# Fitting an antibody to an acidic face of an acyl carrier protein

This site on an actinomycete acyl carrier protein posed a mixed chemical problem: exposed leucines and alanines lay beside aspartates and glutamates. Covering nonpolar surface is generally favorable, but burying a carboxylate is costly unless a charge or hydrogen bond replaces its water.

Target sequence: MTVRDELAALVSAASDGEVSRAEVLAADSLPDIGVTSLTILRLVDAVEDRYGLALDLDADATFLHTLDGLVEHVTARADQR

Starting antibody Fv: VH: QVQLVQSGAEVKKPGSSVKVSCKASGGSSIILIFSWVRQAPGQGLEWMGWIIVTSGTANYAQKFQGRVIITADESSNTAYMELNSLKSEDTAVYYCAKLRILFLHILQPYIHFVPSIWGQGTMVTVSS VL: DIVLTQTPLSLPVSLGDQASISCRSSQSSLHSNGKTLVHWYLQKPGQSPKLLIYKTSIRFSGVPDRFSGSGSGTDFTLKISRVEAEDLGVYFCSQTDQSGTITFGAGTKLELK

Computed backbone of the complex, before any changes:
């Protein structure tokens, strides 16, 4: 399972299933498919727990708006795995 | 990078009030929650309350209930803390902090707040 | 209300030492999901507190890997593997209760012998 597949699953779970994995994998923008700010905050916690990473929400957080941004951010910081 | 800049030092007489401001700038923020924490000289940290900027909902420490008013201006990303009926024991550095929201699990509606970025502090001295 | 008890209150060290600071909560911080949330701050002289560790073990952005946090139930520990001069100051642990009240420990002063 790829990091992209894992992250798509985490987005869907953070939305309490309101947004499907398939919708996430196909989307250009997470807000455009109904991913709310609350879902994004839950996603951050899930990503930090899954990968053991600290996400910096106090700098540029635009990477949270797209699945590609999430994949790039996580992949760049998960070098110790 | 988010920065919190607070208003300048104040000297106040007992019985008066003080209002300290805290402005967030830089970075991007999904949800903005400010907390106020004070520190008397040589003492530890004491939480006073927090405010959710978008809703204006505030929560206060029981010790300060009735004396502290925390407000926010969403358009300027600024929070305010007003402490009334000042006493000499209110002499302290007053910090604002941006809170990060943590969720433990979606099945448990437990919301956990973490002060993450702190302002530089505002010294308030209460003396006759 | 949660009471956080830190030990020791003062920790004299030499540069290069390991340091270990304890924080004990008066209440179990475990919820039905098993997670524990204790946070650690460093306040250097004349500065505001800075977040070091959150969610017991996650290092905040920019925090060196010589800092580590651990613990469960009521007992939590911050460790510094090799103390450097920039690590001197007062360390606070912190916890949020279910009502949204934030509590801090009294602090541990890490200082040179």
């Amino acid at each position: 399972m790829t990091v992209r597949d894992e992250l798509a699953a985490l987005v869907s779970a953070a939305s309490d299933g309101e947004v499907s994995r398939a919708e996430v994998l196909a989307a250009d923008s997470l807000p455009d498919i109904g991913v709310t700010s609350l879902t994004i905050l839950r996603l951050v916690d899930a990503v930090e727990d899954r990968y053991g990473l600290a996400l910096d929400l106090d700098a540029d957080a635009t990477f949270l708006h797209t699945l590609d941004g999430l994949v790039e951010h996580v992949t760049a910081r998960a070098d110790q795995r | 990078q988010v920065q919190l800049v607070q208003s300048g030092a104040e000297v106040k007489k007992p019985g008066s009030s003080v209002k300290v401001s805290c402005k967030a700038s830089g970075g991007s923020s999904i949800i903005l929650i400010f907390s106020w924490v004070r520190q008397a000289p040589g003492q530890g940290l004491e939480w006073m309350g927090w405010i959710i900027v978008t809703s204006g909902t505030a929560n206060y420490a029981q010790k300060f209930q009735g004396r502290v008013i925390i407000t926010a201006d969403e358009s300027s990303n600024t929070a305010y803390m007003e402490l009334n009926s000042l006493k000499s024991e209110d002499t302290a550095v007053y910090y604002c902090a941006k809170l990060r929201i943590l969720f433990l699990h979606i099945l448990q509606p437990y919301i956990h707040f973490v002060p993450s970025i702190w302002g530089q502090g505002t010294m308030v001295t209460v003396s006759s | 209300d949660i009471v956080l008890t830190q030990t020791p209150l003062s920790l004299p060290v030499s540069l290069g030492d390991q340091a270990s600071i304890s924080c004990r909560s008066s209440q179990s911080s475990l919820h039905s999901n098993g997670k524990t949330l204790v946070h650690w701050y460093l306040q250097k002289p004349g500065q505001s507190p800075k977040l070091l560790i959150y969610k017991t073990s996650i290092r905040f952005s920019g925090v060196p890997d010589r800092f580590s946090g651990s613990g469960s139930g009521t007992d939590f520990t911050l460790k510094i593997s090799r103390v450097e001069a920039e690590d001197l100051g007062v360390y606070f642990c912190s916890q949020t209760d279910q009502s949204g009240t934030i509590t801090f420990g009294a602090g541990t002063k890490l200082e040179l012998k």

All structures and outcomes here were computed, and experiments might tell a different story. Residues are numbered sequentially along each chain, without an antibody numbering scheme. Each mutant was compared with the parent sequence, meaning the best design up to that point.

## 1. Light-chain Y54S

The light-chain Y54S mutant ranked lower than the parent sequence and was dropped. This framework tyrosine had hydrogen-bonded to target Glu48 and rested against both Glu48 and Ala54. The mutant could not be placed reliably on the target. Serine retains a hydroxyl, but probably lacked the reach and surface that the ring supplied.

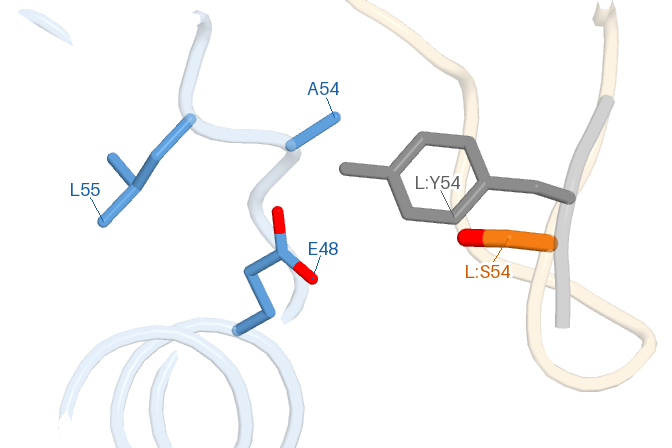
Light-chain Y54S is shown near Glu48, Ala54 and Leu55, with the old side chain gray, the new one orange and target residues blue. These views use one predicted model apiece and draw its polar contacts as dashes; the text follows the consensus of the predictions, so the two can differ.

## 2. Heavy-chain K98Y

Heavy-chain K98Y was expected to give a weaker binder and was not kept. Lys98, in CDR-H3, had formed a salt bridge with target Asp58. No dependable arrangement emerged for the mutant, plausibly because a neutral ring could not replace that charge pairing.

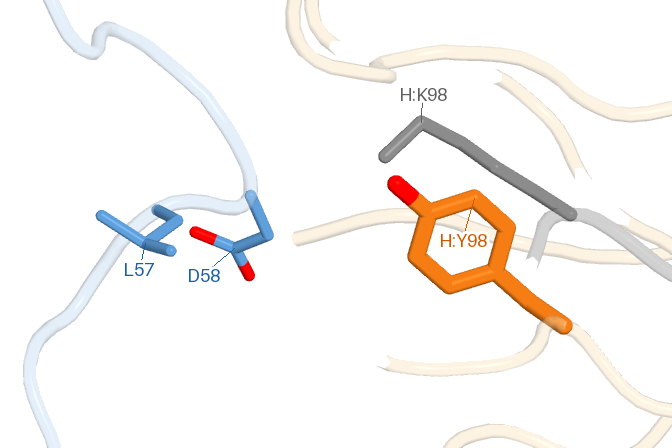
Heavy-chain K98Y is shown with target Leu57 and Asp58.

## 3. Heavy-chain R100Y + light-chain K35R

Heavy-chain R100Y + light-chain K35R ranked lower, leaving the parent sequence in place. Arg100, in CDR-H3, had paired with target Glu48, hydrogen-bonded to the Leu55 backbone and lain against Leu57. Lys35, in CDR-L1, had formed a salt bridge with target Asp49. The mutant's contacts were uncertain. Since K35R preserved charge, losing Arg100 seemed the likelier cause, although the two were not separated.

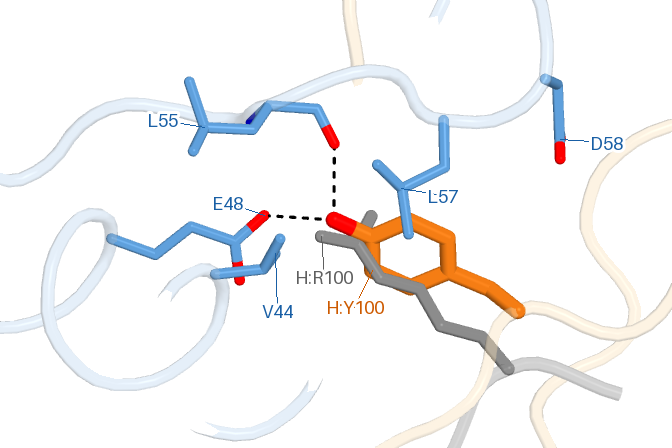
Heavy-chain R100Y appears among target Val44, Glu48, Leu55, Leu57 and Asp58.

## 4. Heavy-chain I117P + light-chain F60Q

A weaker binder was predicted for heavy-chain I117P + light-chain F60Q, and the pair was discarded. Ile117, at the end of CDR-H3, had pressed against target Asp58, while Phe60 in CDR-L2 had only grazed target Ala54 and Asp58. The mutant had no trustworthy placement. Proline may have strained the loop base, or glutamine may have removed support provided by the ring.

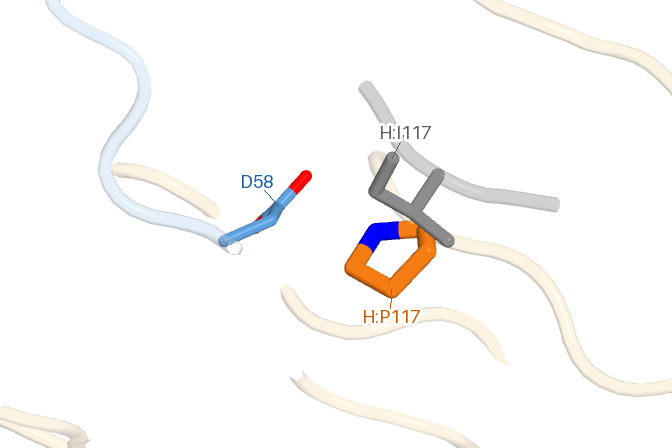
Heavy-chain I117P is drawn beside target Asp58.

## 5. Heavy-chain S28F + I101P

Heavy-chain S28F + I101P ranked higher and became the parent sequence. In CDR-H1, Phe28 merely brushed the target around Leu57 and Ala59 to Ala61, much as serine had. In CDR-H3, Pro101 kept isoleucine's contact with target Leu41, and nearby heavy-chain Phe103 gained packing against target Asp45. Proline restricts the backbone and may have steadied the loop, but either mutation could have supplied the benefit.

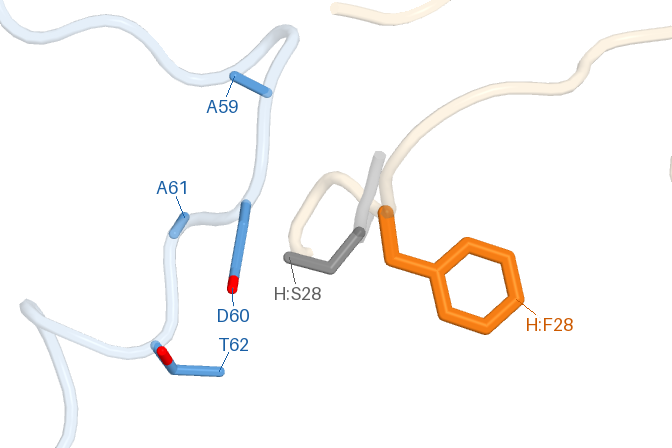
Heavy-chain S28F is shown with target Ala59, Asp60, Ala61 and Thr62.

## 6. Heavy-chain L102F + I106L

Heavy-chain L102F + I106L was expected to be a stronger binder, and both CDR-H3 mutations were carried forward. Position 102 stayed in marginal contact with target Asp45. Leu106 retained the contacts with target Ala13 and Ala14 and a backbone hydrogen bond to Arg42, but now leaned on Arg42 in place of Ala46. Leucine's different branching perhaps suited this helical surface, though its effect was not isolated.

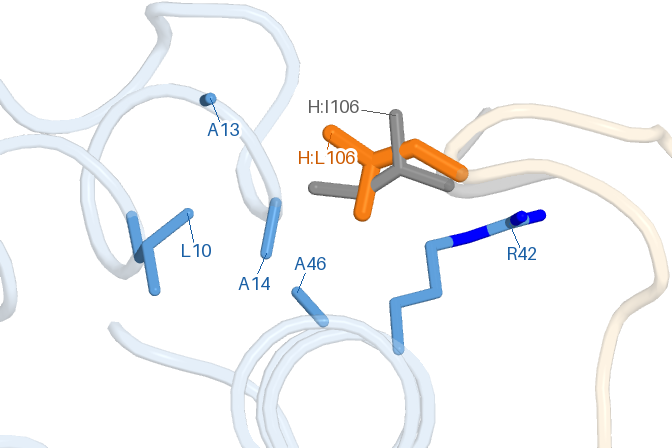
Heavy-chain I106L appears with target Leu10, Ala13, Ala14, Arg42 and Ala46.

## 7. Heavy-chain G27A + R100H

With heavy-chain G27A + R100H, the design ranked far lower and was rejected. Gly27, in CDR-H1, had skimmed target Asp58 to Asp60, and the mutant gave no reliable complex. Histidine is shorter than arginine and mostly neutral, so it probably could not engage both target Glu48 and the Leu55 backbone. Losing glycine's flexibility may also have hurt.

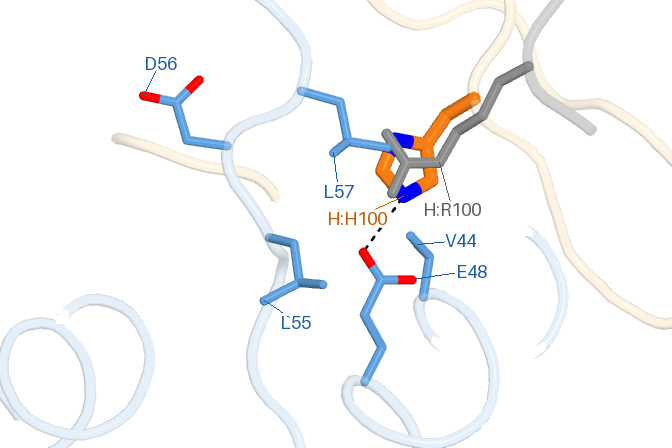
Heavy-chain R100H is drawn with target Val44, Glu48 and Leu55 to Leu57.

## 8. Heavy-chain G27H + R100A

Heavy-chain G27H + R100A was predicted to be a much weaker binder and was set aside. Its position on the target was unresolved, but alanine's side chain could offer neither arginine's salt bridge nor its hydrogen bond. Every replacement of heavy-chain Arg100 had now accompanied a decline. This suggested a need for arginine, although a second mutation was always present, here a bulky residue beside the target's Asp58 loop.

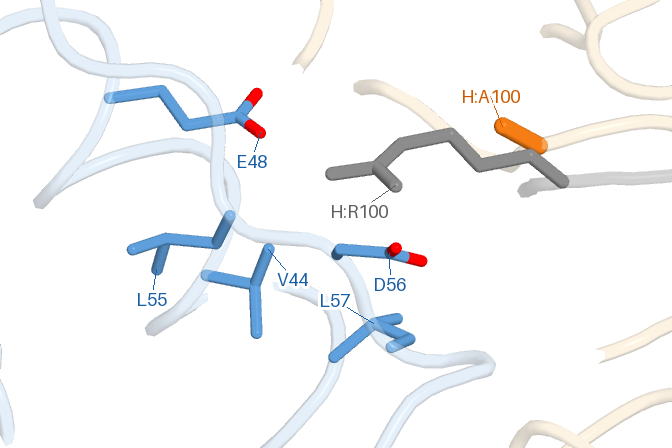
Heavy-chain R100A is shown near target Val44, Glu48 and Leu55 to Leu57.

## 9. Heavy-chain I31L + P101D

Heavy-chain I31L + P101D ranked far below the parent sequence and was not retained. Ile31 in CDR-H1 and Pro101 in CDR-H3 had both nestled against target Leu41. The new contacts could not be established. Aspartate would have put a negative charge against a leucine on an already acidic surface, a plausible penalty, though the altered shape at position 31 could have contributed.

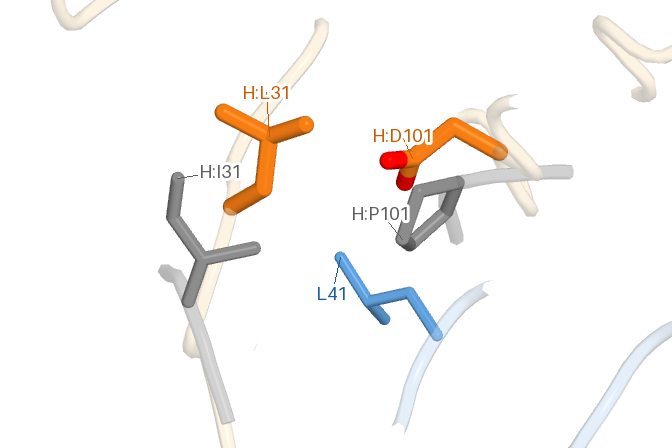
Heavy-chain I31L + P101D is shown with target Leu41.

## 10. Heavy-chain S29F + I117V

A stronger binder was expected from heavy-chain S29F + I117V, which became the parent sequence. Ser29 in CDR-H1 had lightly touched target Ala61, whereas Phe29 made no lasting target contact. Val117 preserved the packing against target Asp58.

Elsewhere, heavy-chain Phe28 settled onto target Thr62 and His65, while heavy-chain Phe103 lost its packing against target Asp45 and light-chain Lys55 lost its salt bridge to target Asp49. The benefit may therefore have been indirect, through a repositioned CDR-H1, and could not be assigned to either mutation.

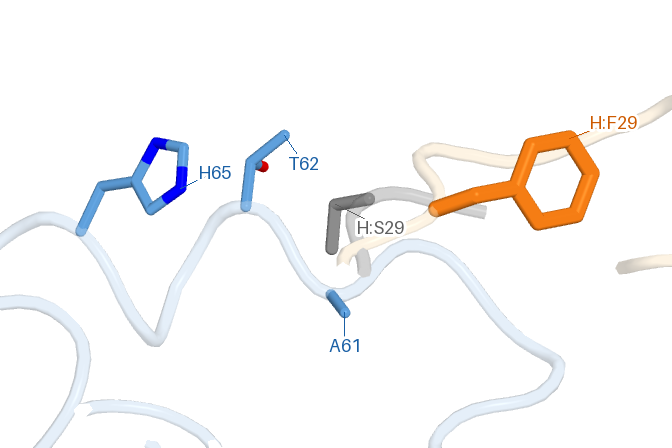
Heavy-chain S29F appears with target Ala61, Thr62 and His65.

## 11. Heavy-chain F102W

Heavy-chain F102W ranked about level with the parent sequence, so phenylalanine stayed. Both rings only grazed target Asp45, suggesting that extra aromatic surface had little to cover at this CDR-H3 position.

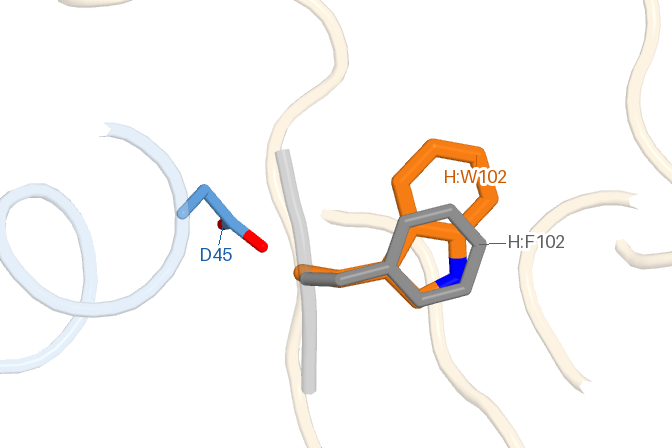
Heavy-chain F102W is drawn beside target Asp45.

## 12. Light-chain F60H

Light-chain F60H ranked higher and was adopted. In CDR-L2, phenylalanine had brushed target Asp58, and histidine lightly touched Asp56 as well. Meanwhile, heavy-chain Leu106 lost its backbone hydrogen bond to target Arg42. A polar ring may have suited the acidic loop, but such faint contacts did not fully explain the gain. Glutamine, also polar, had appeared here only alongside heavy-chain I117P, which obscured its own effect.

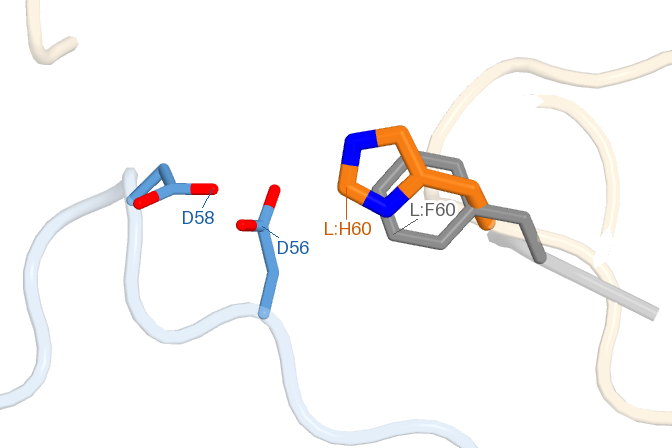
Light-chain F60H is shown with target Asp56 and Asp58.

## 13. Heavy-chain T54N + Y110P

Heavy-chain T54N + Y110P was expected to bind more weakly and was dropped. Neither position 54 in CDR-H2 nor position 110 in CDR-H3 had a persistent target contact, before or after. Heavy-chain Arg100 gained a salt bridge to target Asp45, but heavy-chain Gln108 lost its backbone hydrogen bond to target Arg42, hinting at a change in loop shape.

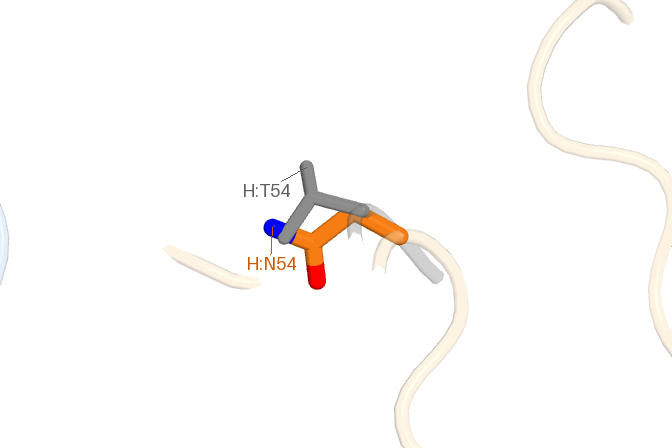
Heavy-chain T54N is shown with no target residue close enough to draw.

## 14. Heavy-chain Y110P + F113Y

Heavy-chain Y110P + F113Y ranked lower, and the parent sequence stood. Both CDR-H3 positions remained without steady target contacts, yet the bond from heavy-chain Gln108 to target Arg42 vanished again. Heavy-chain Phe28 also lost its packing against target Thr62, and light-chain Lys55 its salt bridge to target Asp45. Y110P, shared with the previous mutant, may have distorted the loop, but was never tested alone.

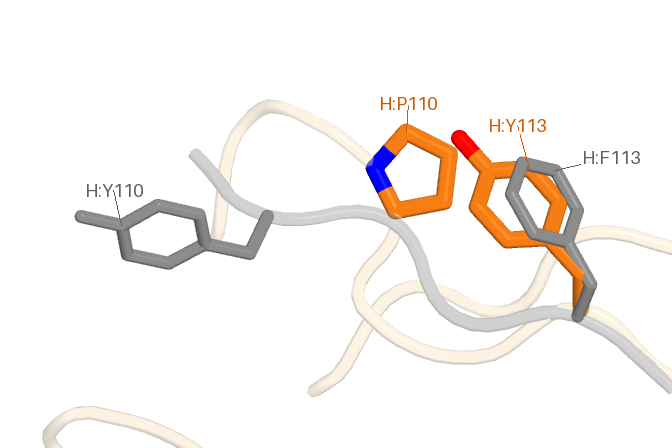
Heavy-chain Y110P + F113Y is shown with the old binder overlaid on the new pose and no target residue near enough to draw.

## 15. Light-chain T101V

Light-chain T101V left the ranking essentially unchanged and was not adopted. Neither threonine nor the similarly shaped valine engaged the target consistently from this CDR-L3 position, which probably explained the indifference.

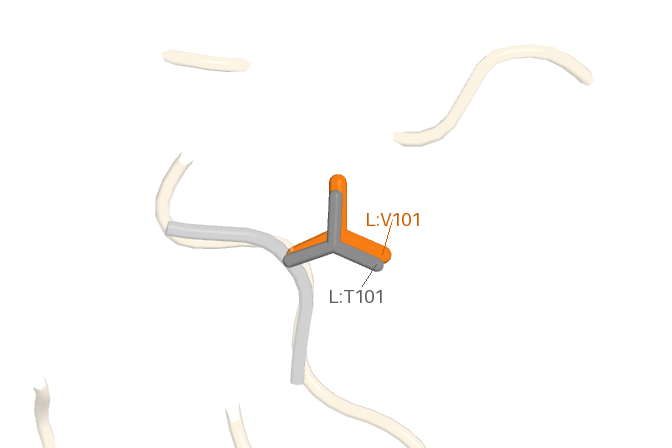
Light-chain T101V is shown with no target residue within drawing range.

## The final design and what the target wanted

The best design was mutant 12, which ranked far higher than the start and had a confidently predicted interface. It carried heavy-chain S28F + S29F + I101P + L102F + I106L + I117V and light-chain F60H.

Final sequence: VH: QVQLVQSGAEVKKPGSSVKVSCKASGGFFIILIFSWVRQAPGQGLEWMGWIIVTSGTANYAQKFQGRVIITADESSNTAYMELNSLKSEDTAVYYCAKLRPFFLHLLQPYIHFVPSVWGQGTMVTVSS VL: DIVLTQTPLSLPVSLGDQASISCRSSQSSLHSNGKTLVHWYLQKPGQSPKLLIYKTSIRHSGVPDRFSGSGSGTDFTLKISRVEAEDLGVYFCSQTDQSGTITFGAGTKLELK

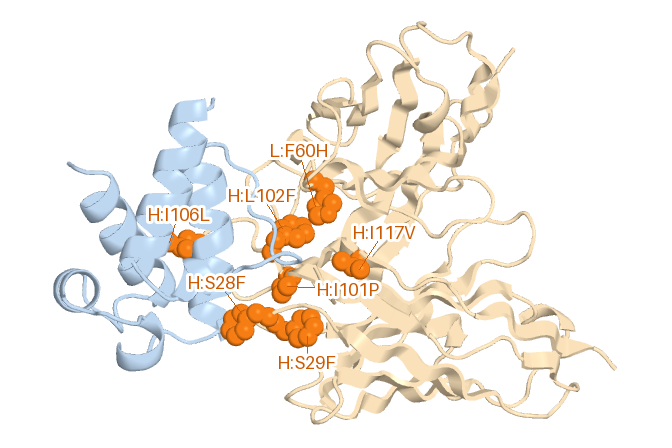
The final complex is shown with the target pale blue, the binder pale orange and side chains that differ from the start as orange spheres.

The predictions favored long, positively charged or hydrogen-bonding side chains opposite the target's acids. Heavy-chain Lys98 met Asp58, heavy-chain Arg100 and light-chain Tyr54 met Glu48, and light-chain Lys55 bridged Asp45 and Glu48. At the acidic rim, histidine was preferred to phenylalanine at light-chain position 60.

Beside these, they favored nonpolar packing from the heavy chain: Ile30, Ile31, Pro101 and Phe103 around target Leu41, Leu106 against target Ala13 and Ala14, and Phe28 against target Thr62 and His65.

They argued against shortening light-chain Tyr54 to serine or exchanging heavy-chain Lys98 for a neutral ring. Paired mutations further suggested keeping heavy-chain Arg100, avoiding an acid next to target Leu41, and avoiding proline at heavy-chain positions 110 and 117, even though it was accommodated at 101.